# Side-chain swaps in a nanobody against Listeria dUTPase

A leucine on a helix of Listeria dUTPase marked the site studied here, touched by both CDR1 and CDR3 of a designed nanobody.

Target sequence: MNIEKMLEIQTQVDAKIMEKVDIDKPLLQNNLKLALQVEIAEFANELQSFKHWKHNKVIDDAKVKDELADCIAFALALINHYDIGNLNTELMLNTSEAESENKDSEITYSLLESLRISSDIWGQDDVVNILLILLNLAKNTLHFTEEEIEKAYMAKAKINMERQEEGY

Starting nanobody: EVQLVESGGGLVQPGGSLTLSCAASGFTFDRYVLAWYRQAPGKKRELVAGVLTPVVTDQMDSVKGRFTISRDNAKNSVYLQMNSLRAEDTAVYYCAAIRLVKMGPDSEYWGQGTLVTVSS

The two are predicted to dock like this:
Amino acid sequence: MNIEKMLEIQTQVDAKIMEKVDIDKPLLQNNLKLALQVEIAEFANELQSFKHWKHNKVIDDAKVKDELADCIAFALALINHYDIGNLNTELMLNTSEAESENKDSEITYSLLESLRISSDIWGQDDVVNILLILLNLAKNTLHFTEEEIEKAYMAKAKINMERQEEGY
Amino acid sequence: EVQLVESGGGLVQPGGSLTLSCAASGFTFDRYVLAWYRQAPGKKRELVAGVLTPVVTDQMDSVKGRFTISRDNAKNSVYLQMNSLRAEDTAVYYCAAIRLVKMGPDSEYWGQGTLVTVSS
């Protein structure tokens, strides 16, 4: 998975958005943080790991990938917004498949940790941490391939570019 | 003062088990990847296992199924459970805390190492 390429693409998406937007940098930062939190919650809602009251959960992988792509997009936007340091994401992106004891418990824990970090972001490394948690969840718990994840992000980036050209 | 302190190394027979521990002082782990590296005589230091969360881990193929890494942020500690030890696991084991964004001297912390010897 080529995170640097995805960052470049997200830079292009965000530049297009900012052509029509006049916002100071601190407010933009807070909006992006809130947007990331919202998308993590929407991702959780599609995964349904926390819905213990539902006896026959039906998971729509296409919707799950779509919500994951939204999370990735806002995480990449925040990483680009901070624009500091060299990323060290390869350390954890190549993790071997972990044995899964309880899939719902792993999903819920990962998303709670992502939300906890997202509420107290101090810098770029916190956003990279969230991104790695979400990517490893997708790869090692949900068993999406790196190609599927990257394709979902690219599809989302294309949609977001098209929306800006249409006056969204 | 920032320190990482390893413990739990020693002499063990093939097939035996050890638990390595590493405790931080002077900083907290919460935004670091925690890792165990090892270096055998005449060899380069190599990553043995890393952990960001209980479900976001990495480990070298030769230790998969035998070694388990874990972290306890409340105790500011990282552990390596080593089972089914073999002679080739003999090395000095180092604890490391590594930030996901490298932007200065606080990007990595390393312990002094603990020796593990696997011998009959």

Every structure and binding effect described here was predicted by computation, and none was measured. Residues are numbered sequentially along each chain, not by an antibody scheme.

That leucine, target Leu91, lay against binder Val33 and Ile98. CDR3 also followed the target loop from Ile84 to Asn88, while CDR2 met the target helix bearing Ile133. Each candidate was compared with the parent, the best design up to that point.

## R31S

The CDR1 swap R31S was predicted to impair binding. Arg31 had formed a salt bridge with target Asp126, which a short, neutral serine cannot reproduce. That loss may explain the result, although the candidate could not be placed reliably on the target.

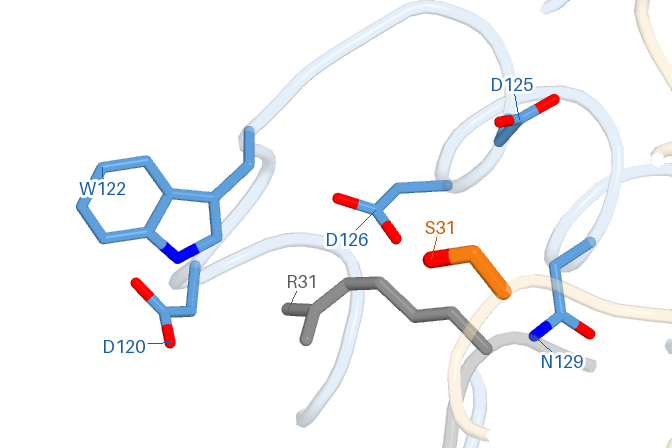
R31S near target Asp125, Asp126 and Asn129, with the old side chain gray, the new one orange and target residues blue. In every panel, a dashed line is a polar contact in that particular model; only those that persist from model to model count as bonds in the text.

## L100I

Computed binding went down with L100I in CDR3. Leu100 had rested against target Val128, Asn129 and Leu132 and shared a backbone hydrogen bond with target Asn88. Isoleucine branches closer to the backbone and may have fitted poorly, but no dependable structure emerged to show this.

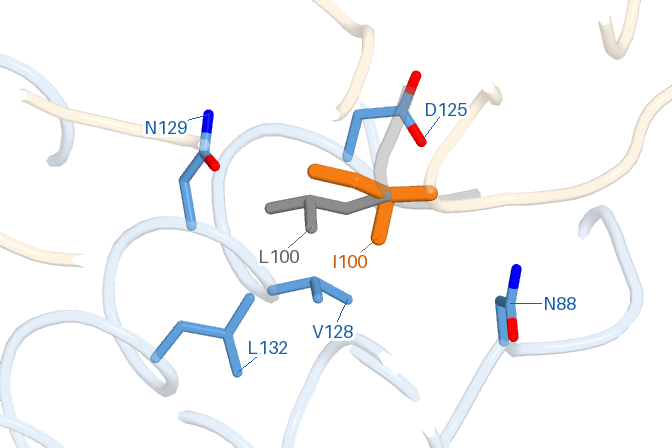
L100I with target Asn88, Val128, Asn129 and Leu132.

## L100P

L100P left predicted binding about the same and was not kept. Proline preserved the backbone bond to target Asn88 and the contact with Val128, touching target Asp125 in place of Asn129 and Leu132. Binder Arg31 gained a backbone hydrogen bond to target Asn129, so gains and losses may have balanced.

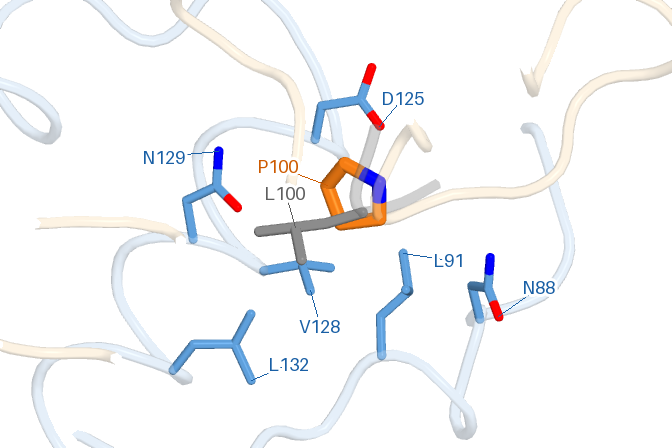
L100P with target Asn88, Asp125, Val128 and Leu132.

## L100F

The L100F candidate was a poorer predicted binder. Its position on the target was uncertain, leaving the fate of leucine's contacts unknown. Since leucine and proline were both accommodated beside target Val128, the aromatic ring may have been too bulky.

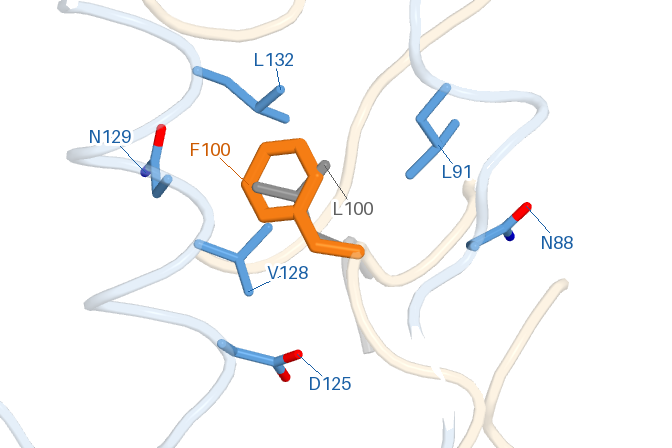
L100F among target Leu91, Val128 and Leu132.

## V33L

Swapping V33L in CDR1 made no appreciable difference to computed binding, and valine stayed. Both side chains lay against target Leu91, suggesting room for either aliphatic residue. Added packing between binder Arg99 and target Asp125 brought no evident benefit.

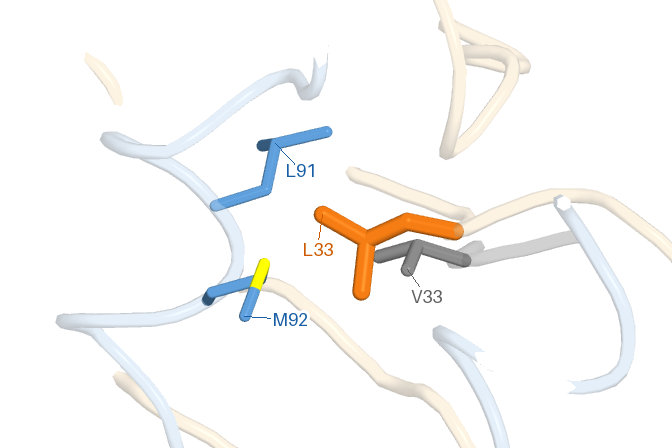
V33L beside target Leu91 and Met92.

## T53N

T53N in CDR2 was predicted to improve binding, and this candidate became the parent. Asparagine kept threonine's contact with target Ile133 and added a hydrogen bond to target Asn129, plausibly through the longer reach of its amide. Binder Val55 also settled against target Ile133, and binder Arg99 against target Asp125.

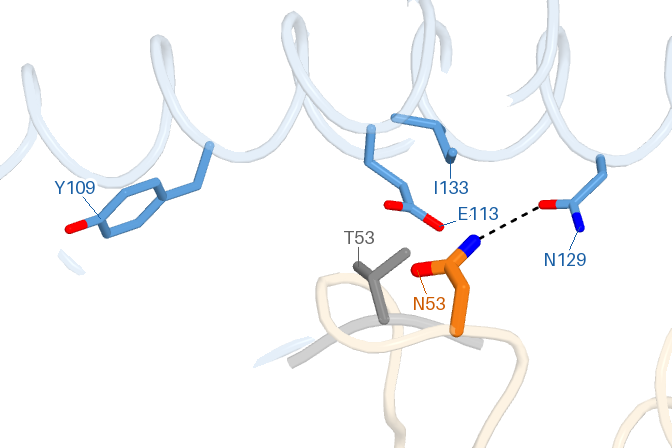
T53N with target Tyr109, Glu113, Asn129 and Ile133.

## D58K

With D58K in CDR2, computed binding went up, and the swap was carried forward alongside T53N. Asp58 had leaned on target Asn94, whereas lysine touched target Thr95 and hydrogen-bonded to the backbone of Glu90 and Leu93. Backbone carbonyls need a donor, which probably favored lysine over aspartate.

Binder Thr57 and Gln59 gained backbone hydrogen bonds with target Ser96, and binder Val56 reached target Leu132. In exchange, binder Leu52 and Asn53 lost their interactions with target Asn129, and binder Arg99 its bond to target Asn88.

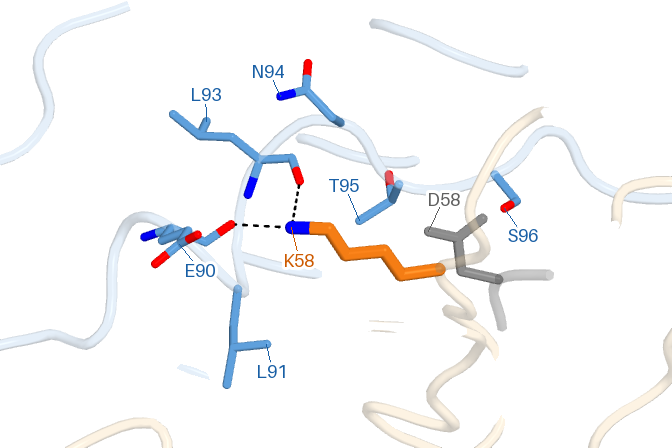
D58K with target Glu90, Leu93, Asn94 and Thr95.

## I98M

The candidate carrying I98M in CDR3 was predicted to bind far more weakly. Methionine met target Leu91 as isoleucine had, and binder Leu100 and Val101 even gained interactions. The contacts did not explain the large decline.

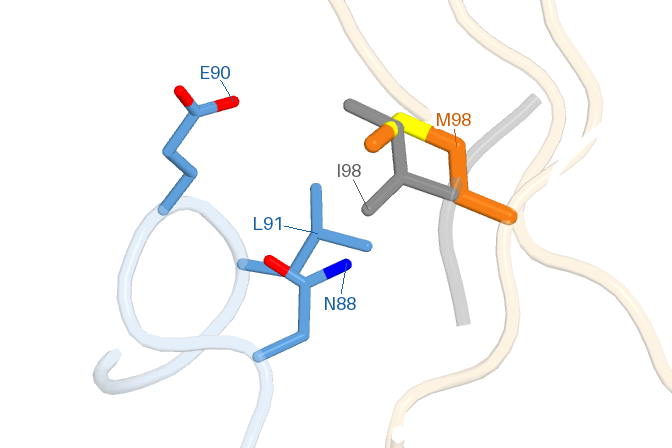
I98M beside target Asn88, Glu90 and Leu91.

## V101F

V101F in CDR3 sharply lowered computed binding. Val101 had nestled between target loop residues Ile84 and Gly85 and target helix residues Gln124, Asp125 and Val128. No reliable arrangement was found with phenylalanine, which was perhaps too large for that space.

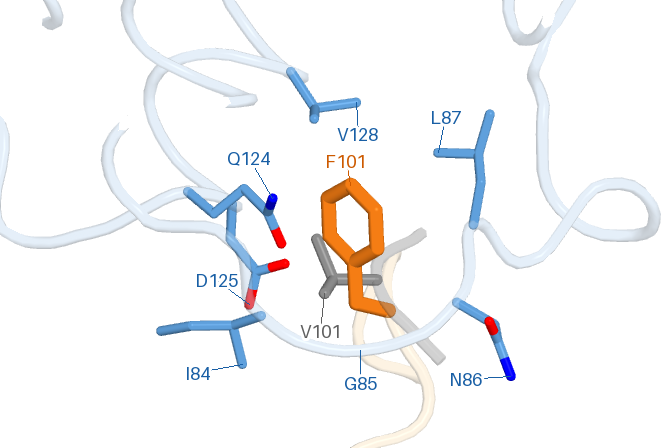
V101F with target Ile84, Gly85, Gln124, Asp125 and Val128.

## V101Q

V101Q gave a much poorer predicted binder, again without a trustworthy placement. Glutamine is longer and more polar than valine. Together with phenylalanine, it suggested that the niche between target Ile84 and Val128 preferred a compact, nonpolar side chain.

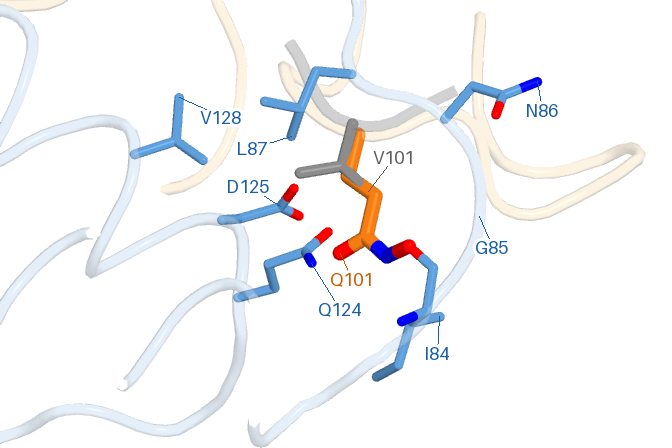
V101Q among target Ile84, Gly85, Gln124, Asp125 and Val128.

## Q59G

Q59G in CDR2 was predicted to impair binding. Gln59 had made a backbone hydrogen bond to target Ser96, but glycine held no consistent contact and the nanobody shifted. Binder Val55 left target Glu113 and Ile133, and binder Val56 left target Thr95. New interactions, including a bond from binder Asn53 to target Glu97, did not compensate. Glycine's flexibility may have loosened the segment.

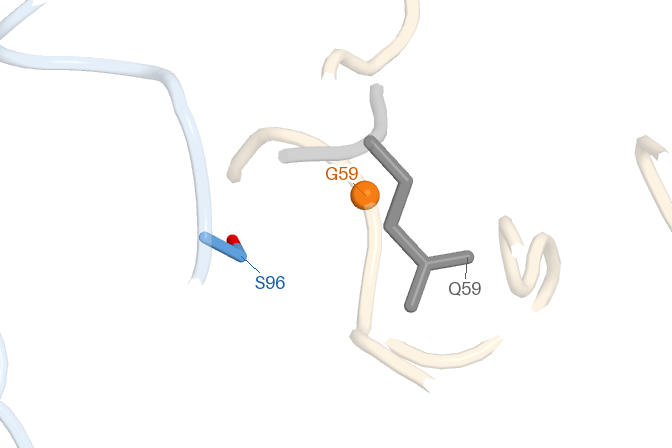
Q59G beside target Ser96.

## K58N

The K58N candidate was predicted to bind more tightly and became the parent. Asparagine stayed against target Thr95 and hydrogen-bonded to the target backbone at Asn94 instead of Glu90 and Leu93. Like lysine and unlike aspartate, it can donate a hydrogen bond, and its shorter chain may have cost less to hold still.

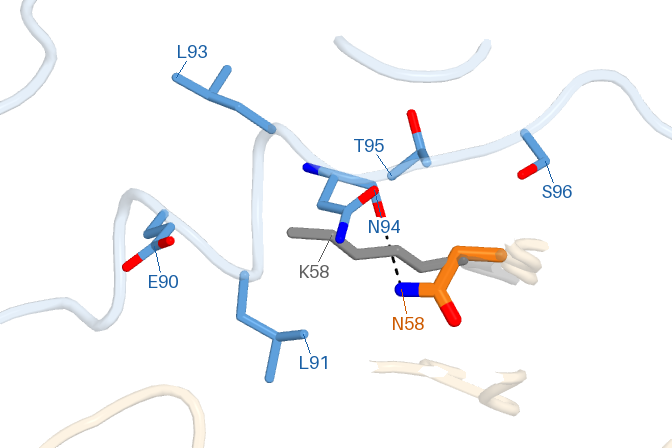
K58N with target Glu90, Leu93, Asn94 and Thr95.

## L52D

Computed binding fell steeply with L52D in CDR2. In the parent, Leu52 had bridged target Leu91 and Leu132. The candidate yielded no convincing complex, probably because burying a carboxylate between leucines is costly.

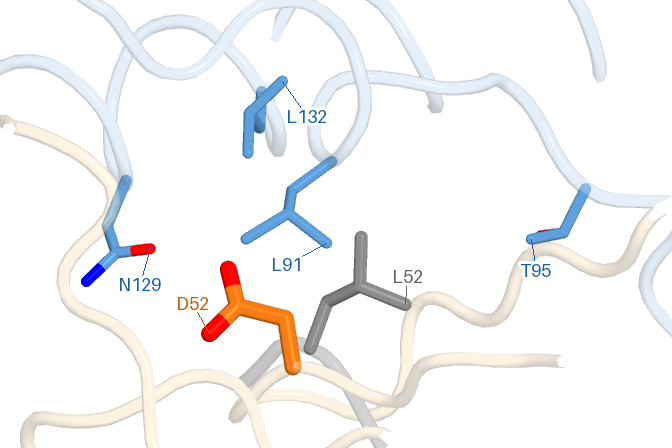
L52D near target Leu91, Asn129 and Leu132.

## K102H

K102H in CDR3 was about neutral for predicted binding, so lysine remained. Histidine lost the packing against target Asn88 but kept the main-chain hydrogen bond with target Asn86, suggesting that the backbone mattered more here than the side chain.

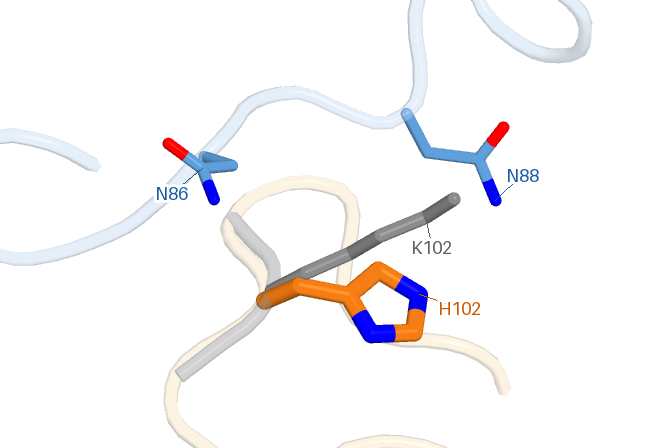
K102H beside target Asn86 and Asn88.

## T57K

After T57K in CDR2, computed binding was essentially unchanged, and the parent was retained. Both residues paired with target Ser96 backbone to backbone, an interaction that apparently depended little on the side chain.

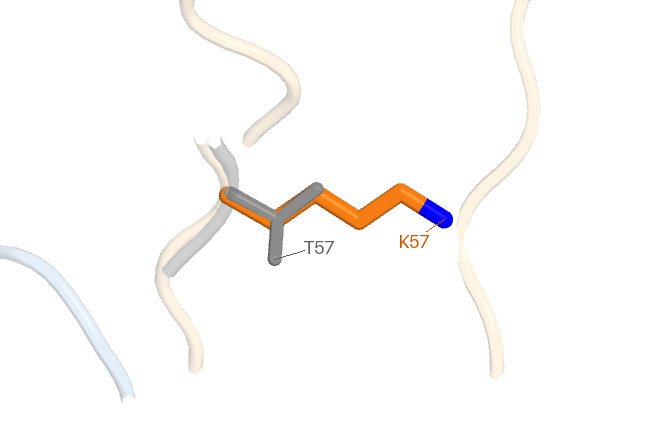
T57K, with no target residue near enough to be drawn.

## K102P

K102P was predicted to impair binding severely. Lys102 had bonded to the backbone of target Asn86 and rested on Asn88, whereas proline only grazed them. Unlike lysine and histidine, proline lacks a backbone NH and constrains the chain, either of which could have broken the pairing.

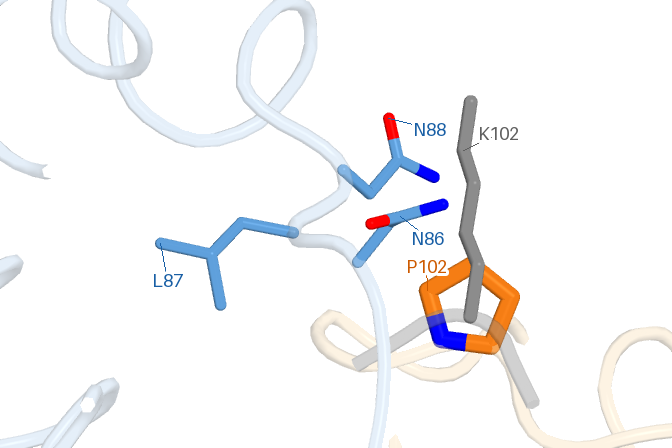
K102P with target Asn86, Leu87 and Asn88.

## The final design and the target's preferences

The best design was the K58N candidate, which differed from the start by T53N and D58N. It was a far better predicted binder than the starting nanobody, and its interface was modelled with moderate confidence.

Final nanobody: EVQLVESGGGLVQPGGSLTLSCAASGFTFDRYVLAWYRQAPGKKRELVAGVLNPVVTNQMDSVKGRFTISRDNAKNSVYLQMNSLRAEDTAVYYCAAIRLVKMGPDSEYWGQGTLVTVSS

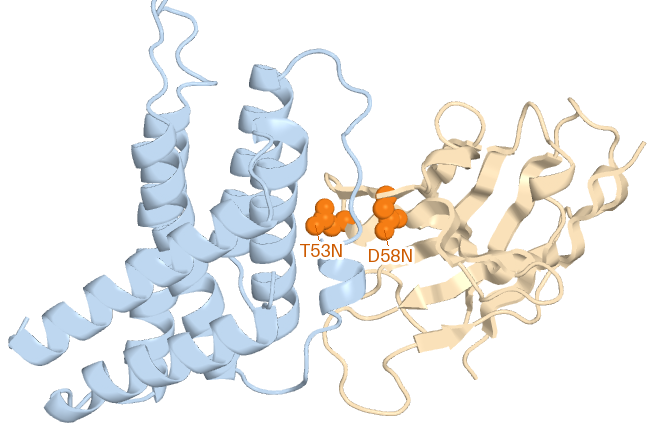
The final complex, with the target pale blue, the binder pale orange and the T53N and D58N side chains as orange spheres.

The predictions favored aliphatic side chains against the target's nonpolar surface. On the binder, these were valine or leucine at 33 and isoleucine at 98 against target Leu91, leucine at 52 between target Leu91 and Leu132, and leucine or proline at 100 with a compact valine at 101 beside target Val128. Binder Val55 and Val56 covered target Ile133.

Among polar positions, the predictions favored asparagine at binder 53 and a hydrogen-bond donor at 58, preferably asparagine. Binder Arg99 paired with target Asp125, and arginine was preferred to serine at binder 31, although its salt bridge was absent from the final interface. Backbone bonds tied binder 57 and 59 to target Ser96, and binder 100 and 102 to target Asn88 and Asn86, with some side-chain freedom at 57 and 102.

In the binder, the predictions argued against aspartate at 52 or 58, glycine at 59, methionine at 98, isoleucine or phenylalanine at 100, larger residues at 101 and proline at 102.